Researcher: How does a small binder cover a patch of methionines and leucines while accommodating the lysines and arginines around it? That is the problem posed by this site on the polyhydroxyalkanoic acid system protein from Myxococcia.

The target is: MATIEIRRSHAMPVEELRKKVDQISGSLEAKYAVHGRWQGDEMLLEGSGMTRGVKGRIKLEASTVLIELDLPLLLRPMKGQVEESIARKLDKVLAGG

The starting 63-residue minibinder is: PPPNSPAGRRRAKARADRSEAKIIAYLDKAERNGGKLSPADRAEHERQLRILFNYPDAEDREQ

Modelled complex:
Amino acid sequence: MATIEIRRSHAMPVEELRKKVDQISGSLEAKYAVHGRWQGDEMLLEGSGMTRGVKGRIKLEASTVLIELDLPLLLRPMKGQVEESIARKLDKVLAGG
Amino acid sequence: PPPNSPAGRRRAKARADRSEAKIIAYLDKAERNGGKLSPADRAEHERQLRILFNYPDAEDREQ
């Protein structure tokens, strides 16, 4: 199913977290050409160009953030670097908030 | 030139752009072949991925 799953707890108001998730989306677009759009309480992610075939979502819950990405087979050699980059950015967002 | 200089950044961007184009071409090739690449093509595709992922974030480069 999902190649990368990142789950973190948080104590932020969801509105504040939503703004910070927009910042994460911008970083994903700049580095990986992965584009996000909101549908309710989750952002849907879709890769383009060199990340074509990447799909995912960022789901905002009251005390949990779930990030899921599905990497196509040929991009899986970069799984560790992608996961580390996303986790680092999310941890910074939740810590420095 | 030094990697953080303007000339170094232009060279790194050009390398990243070429790698991105090759990565996309390998994705197209794999799609024509049932999602597969030969061992040689897979190795080269992975080499191009490493070149691209060693390229710094756009935000880190100029802003």

Modeller: The structures and binding outcomes here are all computed predictions, not measurements. The binder's first helix covers target Met50 and forms salt bridges with target Arg52. Its second lies across target Leu74, Met78 and Tyr32.

Researcher: Is the variant with D28L, L37I, L52I and A58L a poorer binder than the start?

Modeller: Yes, it is predicted to be poorer. Binder Leu28 cannot keep the aspartate's salt bridge to target Arg52, and the isoleucines reshape side chains that touch target Leu74 and Met50. The variant has no reliable placement, so the cause is uncertain.

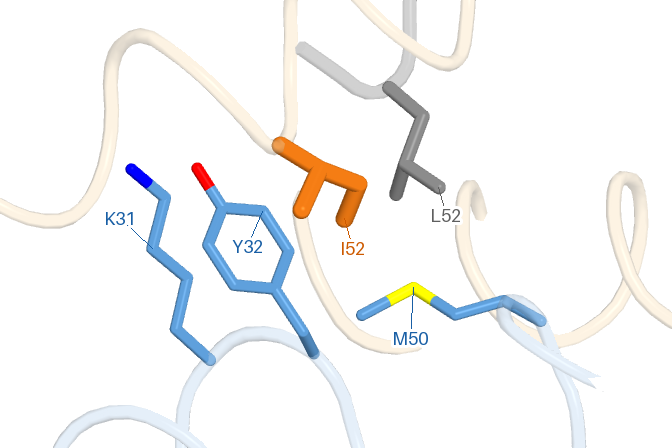
L52I, with the old side chain gray, the new one orange, and target Lys31, Tyr32 and Met50 blue. The close-ups each come from a single predicted structure, whose polar contacts are dashed; a bond that most other predictions lack is treated as absent in the text.

Researcher: Do E20M, E31I and L37M improve affinity?

Modeller: No, predicted affinity drops. The original residues meet target Met50, Arg52 and Leu74, respectively. Removing the charge that pairs with Arg52 may matter, but the new contacts cannot be established.

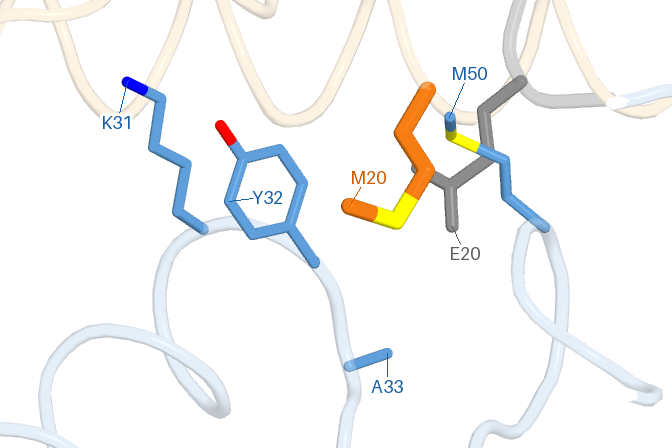
E20M beside target Tyr32 and Met50.

Researcher: Would I24A, L37M, F53W and E59Q make binding worse or better?

Modeller: Worse, in the prediction, so the start remains the incumbent. Alanine offers less surface to target Gly49 and Met50, and tryptophan may crowd the space binder Phe53 fills among target Tyr32, Met78 and Val82. Without a dependable pose, both ideas are conjecture.

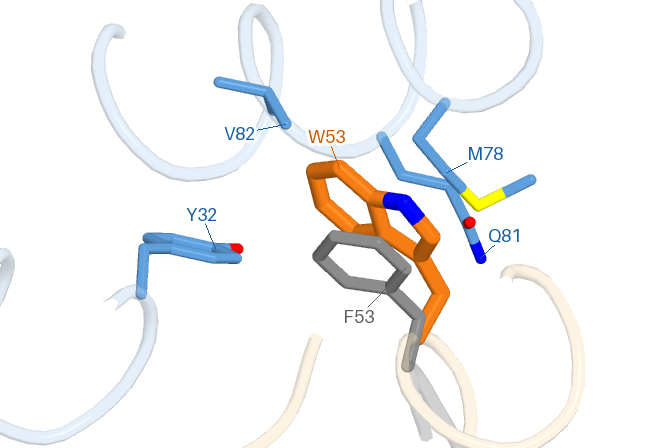
F53W, overlaid on the earlier pose, near target Tyr32, Met78 and Val82.

Researcher: Do L49Q, L52Q, P56L and E59L leave binding unchanged?

Modeller: No, predicted binding rises sharply, and this becomes the incumbent. Binder Gln49 keeps the leucine's contact with target Met78 and trades packing on target Leu75 for a hydrogen bond to the Leu74 backbone. Binder Gln52 still rests on target Met50.

Where proline had no steady contact, binder Leu56 lies against target Lys31 and Tyr32, while binder Leu59 grazes that lysine. New salt bridges join binder Asp57 to target Arg88 and binder Asp60 to target Lys31. An amide satisfying a backbone group and a leucine covering an aromatic ring both plausibly help, but no mutation is isolated.

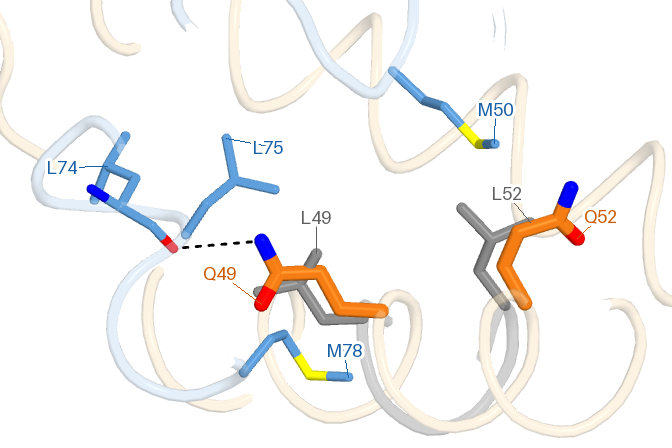
L49Q and L52Q with target Met50, Leu74, Leu75 and Met78.

Researcher: Is adding Q49W, F53H, L56T and D57L a gain or a loss?

Modeller: A predicted loss. The pose shifts, and binder Trp49 spreads across the hydrophobic patch but drops the bond to target Leu74. Binder His53 and Thr56 both lose target Tyr32, and binder Leu57 cannot pair with target Arg88. The tryptophan's extra packing apparently fails to compensate.

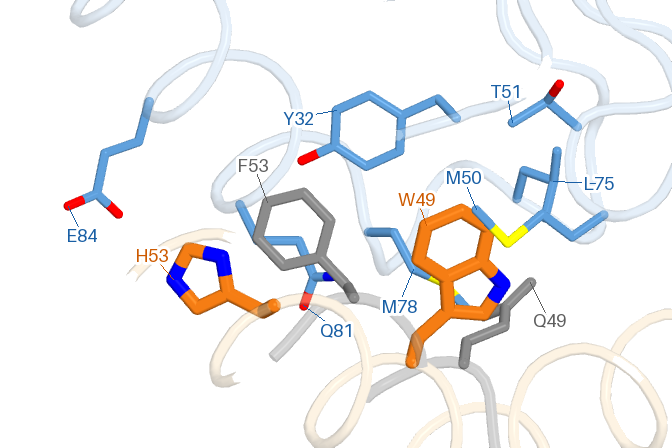
Q49W and F53H among target Tyr32, Met50, Met78 and Gln81.

Researcher: Does the variant with D28G, E31M and R61K bind more poorly than the incumbent?

Modeller: Yes, far more poorly, as modelled. Both salt bridges to target Arg52 disappear, leaving binder Met31 merely resting against it. Binder Lys61 loses the arginine's bridge to target Glu84 yet stays near the positive target Arg88. Lost charge pairing is a likely explanation.

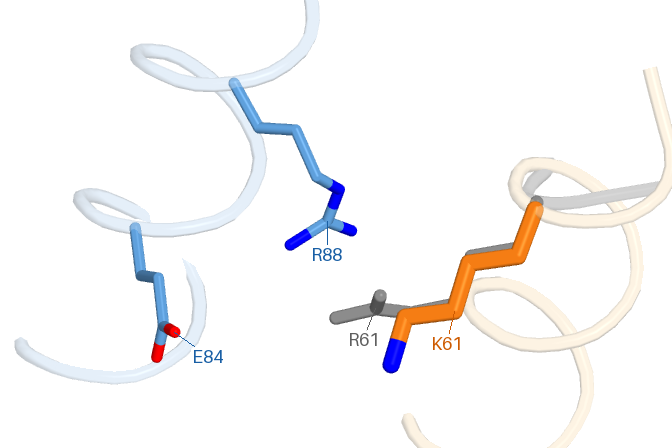
R61K with target Glu84 and Arg88.

Researcher: Tell me whether L27F, Q49A and Q63R improve affinity.

Modeller: No, computed affinity falls. Binder Phe27 exchanges contact with target Arg52 for target Leu75, and binder Arg63 only brushes target Lys92. Binder Ala49 still touches target Met78 but has no amide for the backbone hydrogen bond, which may contribute.

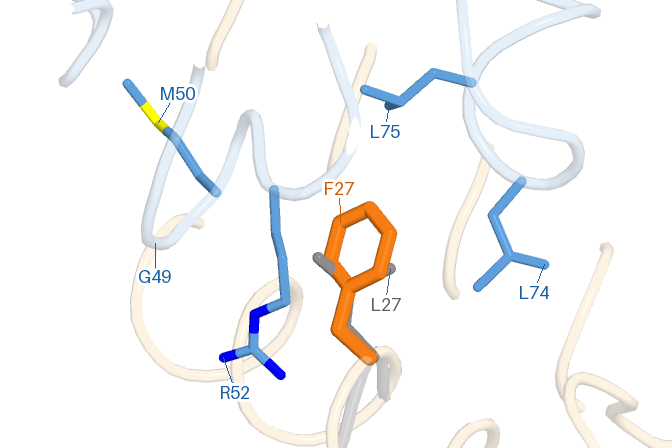
L27F near target Met50, Arg52, Leu74 and Leu75.

Researcher: Would binding be worse or better with L27Y, E46N and L56P?

Modeller: Much worse, by prediction, with no trustworthy pose. In the incumbent, binder Leu27 sits among target Met50, Arg52 and Leu74, and binder Glu46 touches target Pro77. Tyrosine may be too bulky, and restoring proline probably forfeits the packing on target Lys31 and Tyr32.

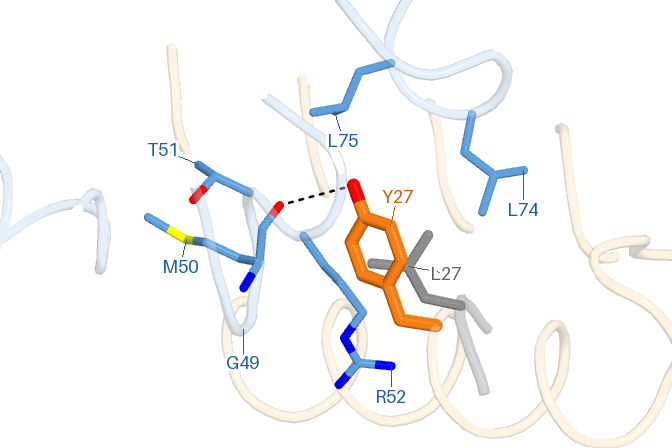
L27Y beside target Met50, Arg52 and Leu74.

Researcher: Is binding unchanged by I24V, L27A and E46A?

Modeller: No, it is expected to go down. Binder Val24 loses target Met50, binder Ala27 only skims target Arg52, and binder Ala46 leaves target Pro77. Binder Gln49 also moves its hydrogen bond from the target's Leu74 backbone to that of Met50. The shorter side chains seem to leave the patch poorly covered.

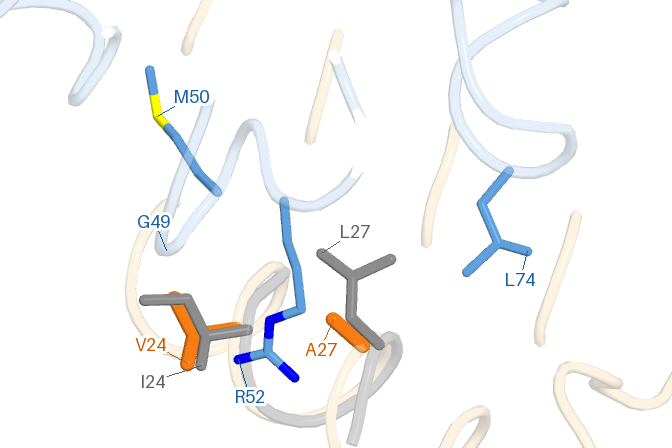
I24V and L27A with target Gly49, Met50, Arg52 and Leu74.

Researcher: In your view, are D28L, Q49F, R50E and L56M a gain or a loss?

Modeller: A large predicted loss. Binder Phe49 lies on target Met50, Leu75 and Met78 but cannot make the glutamine's hydrogen bond, and binder Leu28 gives up a bridge to target Arg52. Binder Met56 keeps the leucine's partners, while binder Glu50 stays marginal. This step suggests that more hydrophobic surface does not replace those polar contacts.

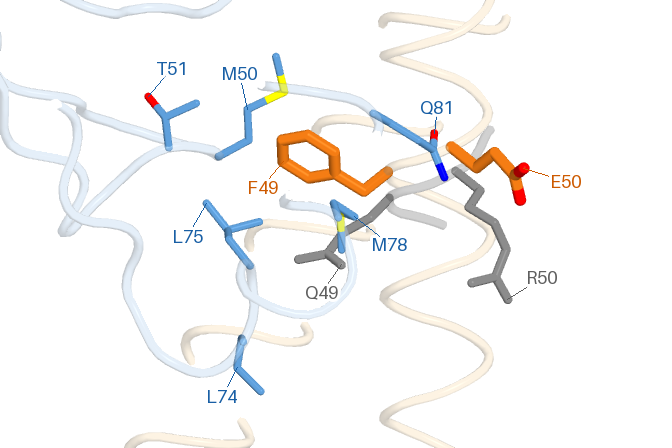
Q49F and R50E near target Met50, Leu75, Met78 and Gln81.

Researcher: Do E46A, Q52W, F53Y and D57I give a poorer binder?

Modeller: Yes, a far poorer one in the prediction, and its placement is unresolved. Isoleucine removes the charge paired with target Arg88, and alanine shortens the side chain on target Pro77. The larger aromatics might crowd target Met50 and Tyr32, though no contacts confirm that.

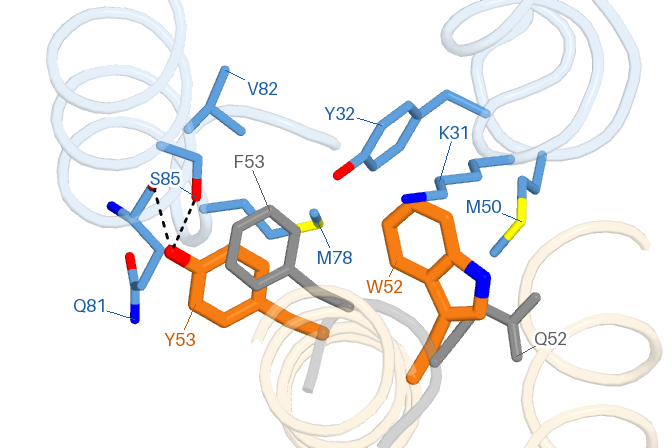
F53Y and Q52W among target Tyr32, Met50, Met78 and Val82.

Researcher: Does affinity improve with I24L, H45L and Q48Y?

Modeller: Yes, predicted affinity improves, and all three mutations pass into the incumbent. Binder Leu24 still covers target Gly49 and Met50, and binder Leu45 touches target Leu74 as the histidine did. Binder Tyr48 makes no steady contact, and binder Glu20 eases off target Met50. Leucine may suit the nonpolar Leu74 better than histidine does, but the contacts do not clearly explain the gain.

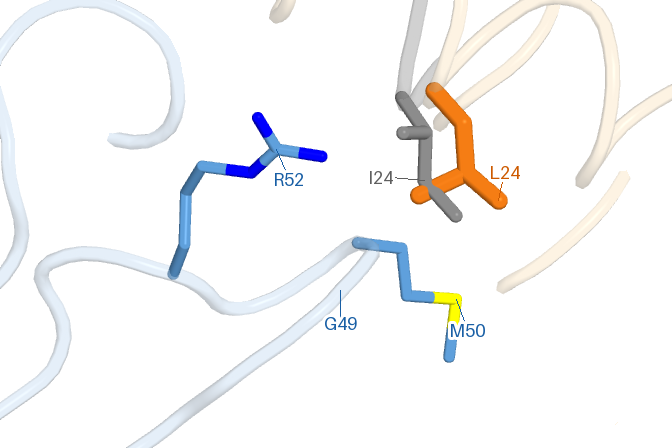
I24L beside target Gly49, Met50 and Arg52.

Researcher: Would I23V, L37F, Q52H and D60N make that design worse or better?

Modeller: Far worse, as computed, with no credible pose. The first three alter side chains lying on target Met50 or Leu74. In the incumbent, binder Asp60 bridges target Lys31 and Lys89 and hydrogen bonds to target Tyr32. Neutral asparagine cannot keep those salt bridges, a plausible part of the loss.

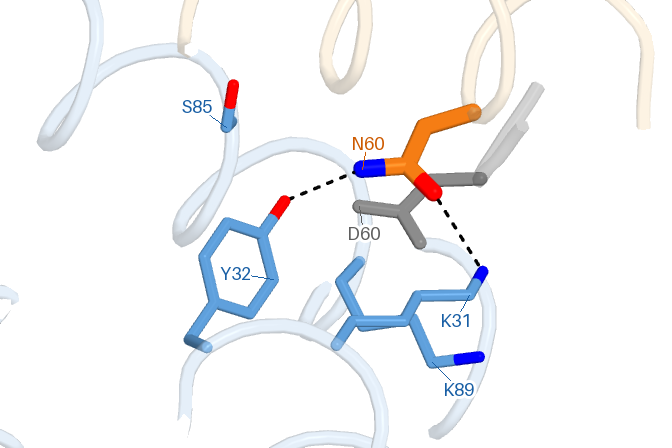
D60N with target Lys31, Tyr32 and Lys89.

Researcher: Do L24Y, R42V and D57E leave binding as it is?

Modeller: No, modelled binding falls steeply. Binder Tyr24 keeps the same partners, while binder Glu57 retains target Arg88 and adds polar contacts to target Tyr32, Ser85 and Lys89. However, binder Val42 hardly reaches target Leu74, binder Phe53 leaves target Leu75, and binder Asn54 loses its hydrogen bond to target Gln81. This mixed picture does not readily explain so large a drop.

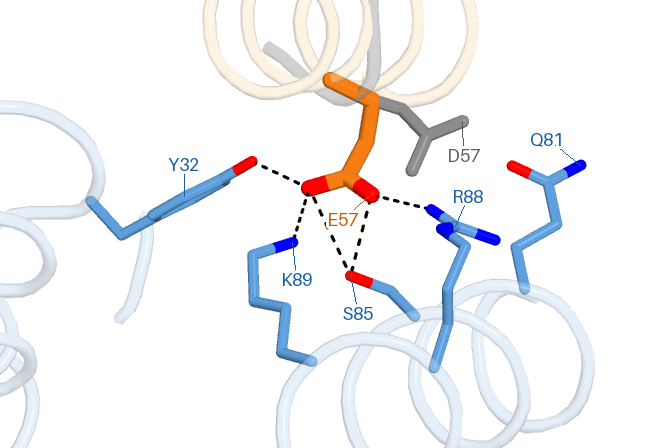
D57E near target Tyr32, Ser85, Arg88 and Lys89.

Researcher: Do you see L27E, L56Y and Q63W as a gain or a loss?

Modeller: A heavy predicted loss. Binder Glu27 gains a bridge to target Arg52 but loses target Leu74, and putting a charge against target Met50 may be costly. Binder Tyr56 keeps the leucine's partners. Two hydrogen bonds vanish, from binder position 63 to target Lys92 and from binder Asp60 to target Tyr32.

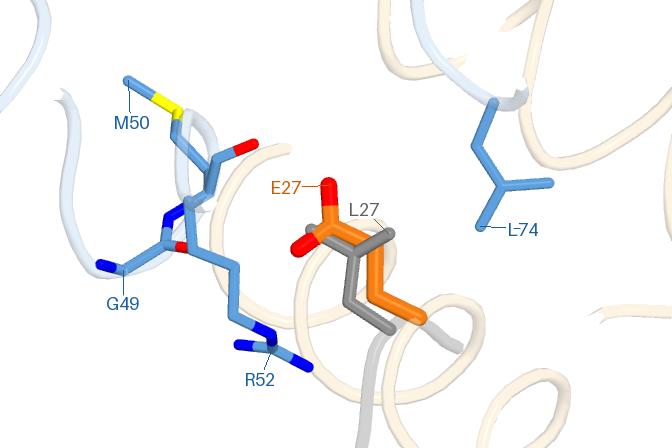
L27E among target Met50, Arg52 and Leu74.

Researcher: Is the variant with E20Y, L37F, L59I and R61K poorer than the incumbent?

Modeller: Yes, it is predicted to bind less well. Binder Tyr20 gains packing on target Met50, and binder Ile59 remains peripheral. Binder Phe37 loses target Leu74, and binder Lys61 again lacks the bridge to target Glu84, perhaps because lysine has less reach than arginine.

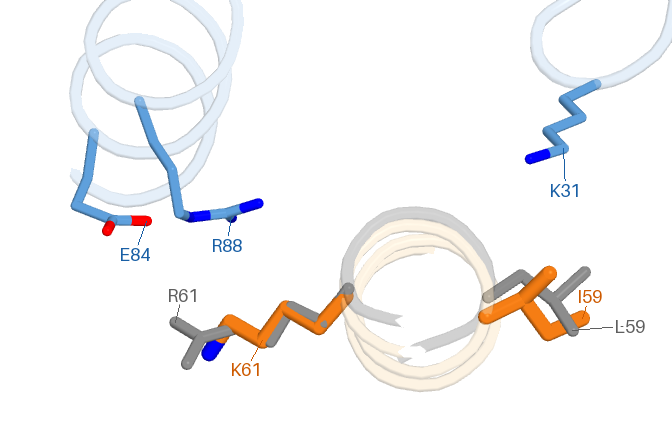
R61K and L59I with target Lys31, Glu84 and Arg88.

Researcher: Which design is best overall?

Modeller: The one carrying I24L, H45L, Q48Y, L49Q, L52Q, P56L and E59L. It is predicted to bind far better than the start, with a confidently modelled interface.

Its sequence is: PPPNSPAGRRRAKARADRSEAKILAYLDKAERNGGKLSPADRAELERYQRIQFNYLDALDREQ

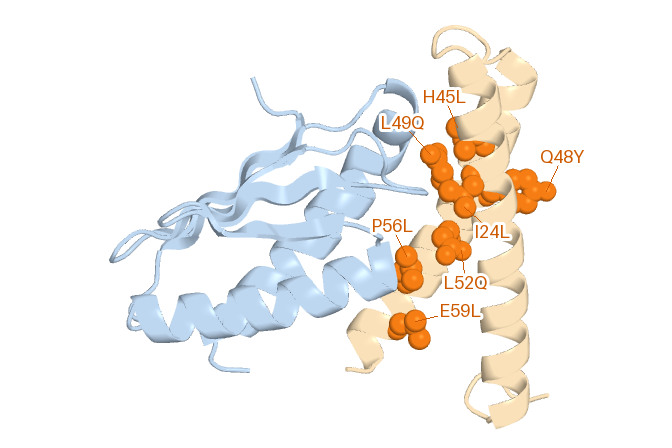
The final complex, with the target pale blue, the binder pale orange, and side chains that differ from the start as orange spheres.

Researcher: What does this target want from a binder?

Modeller: The predictions favor medium-sized aliphatic side chains over target Met50 and Leu74, supplied by binder Ile23, Leu24, Leu27, Leu37 and Leu45, with binder Phe53 and Leu56 covering target Tyr32. Within that patch they favor binder Gln49, whose amide bonds to the target's Leu74 backbone.

Around the rim they favor complementary charges: binder Asp28 and Glu31 for target Arg52, binder Asp57 for target Arg88, binder Asp60 for target Lys31 and Lys89, and binder Arg61 for target Glu84.

They argue against removing those charges, putting aromatics at binder positions 37 or 49, or making binder Leu27 smaller, aromatic or charged. Every step combines several mutations, so each positional preference remains an inference.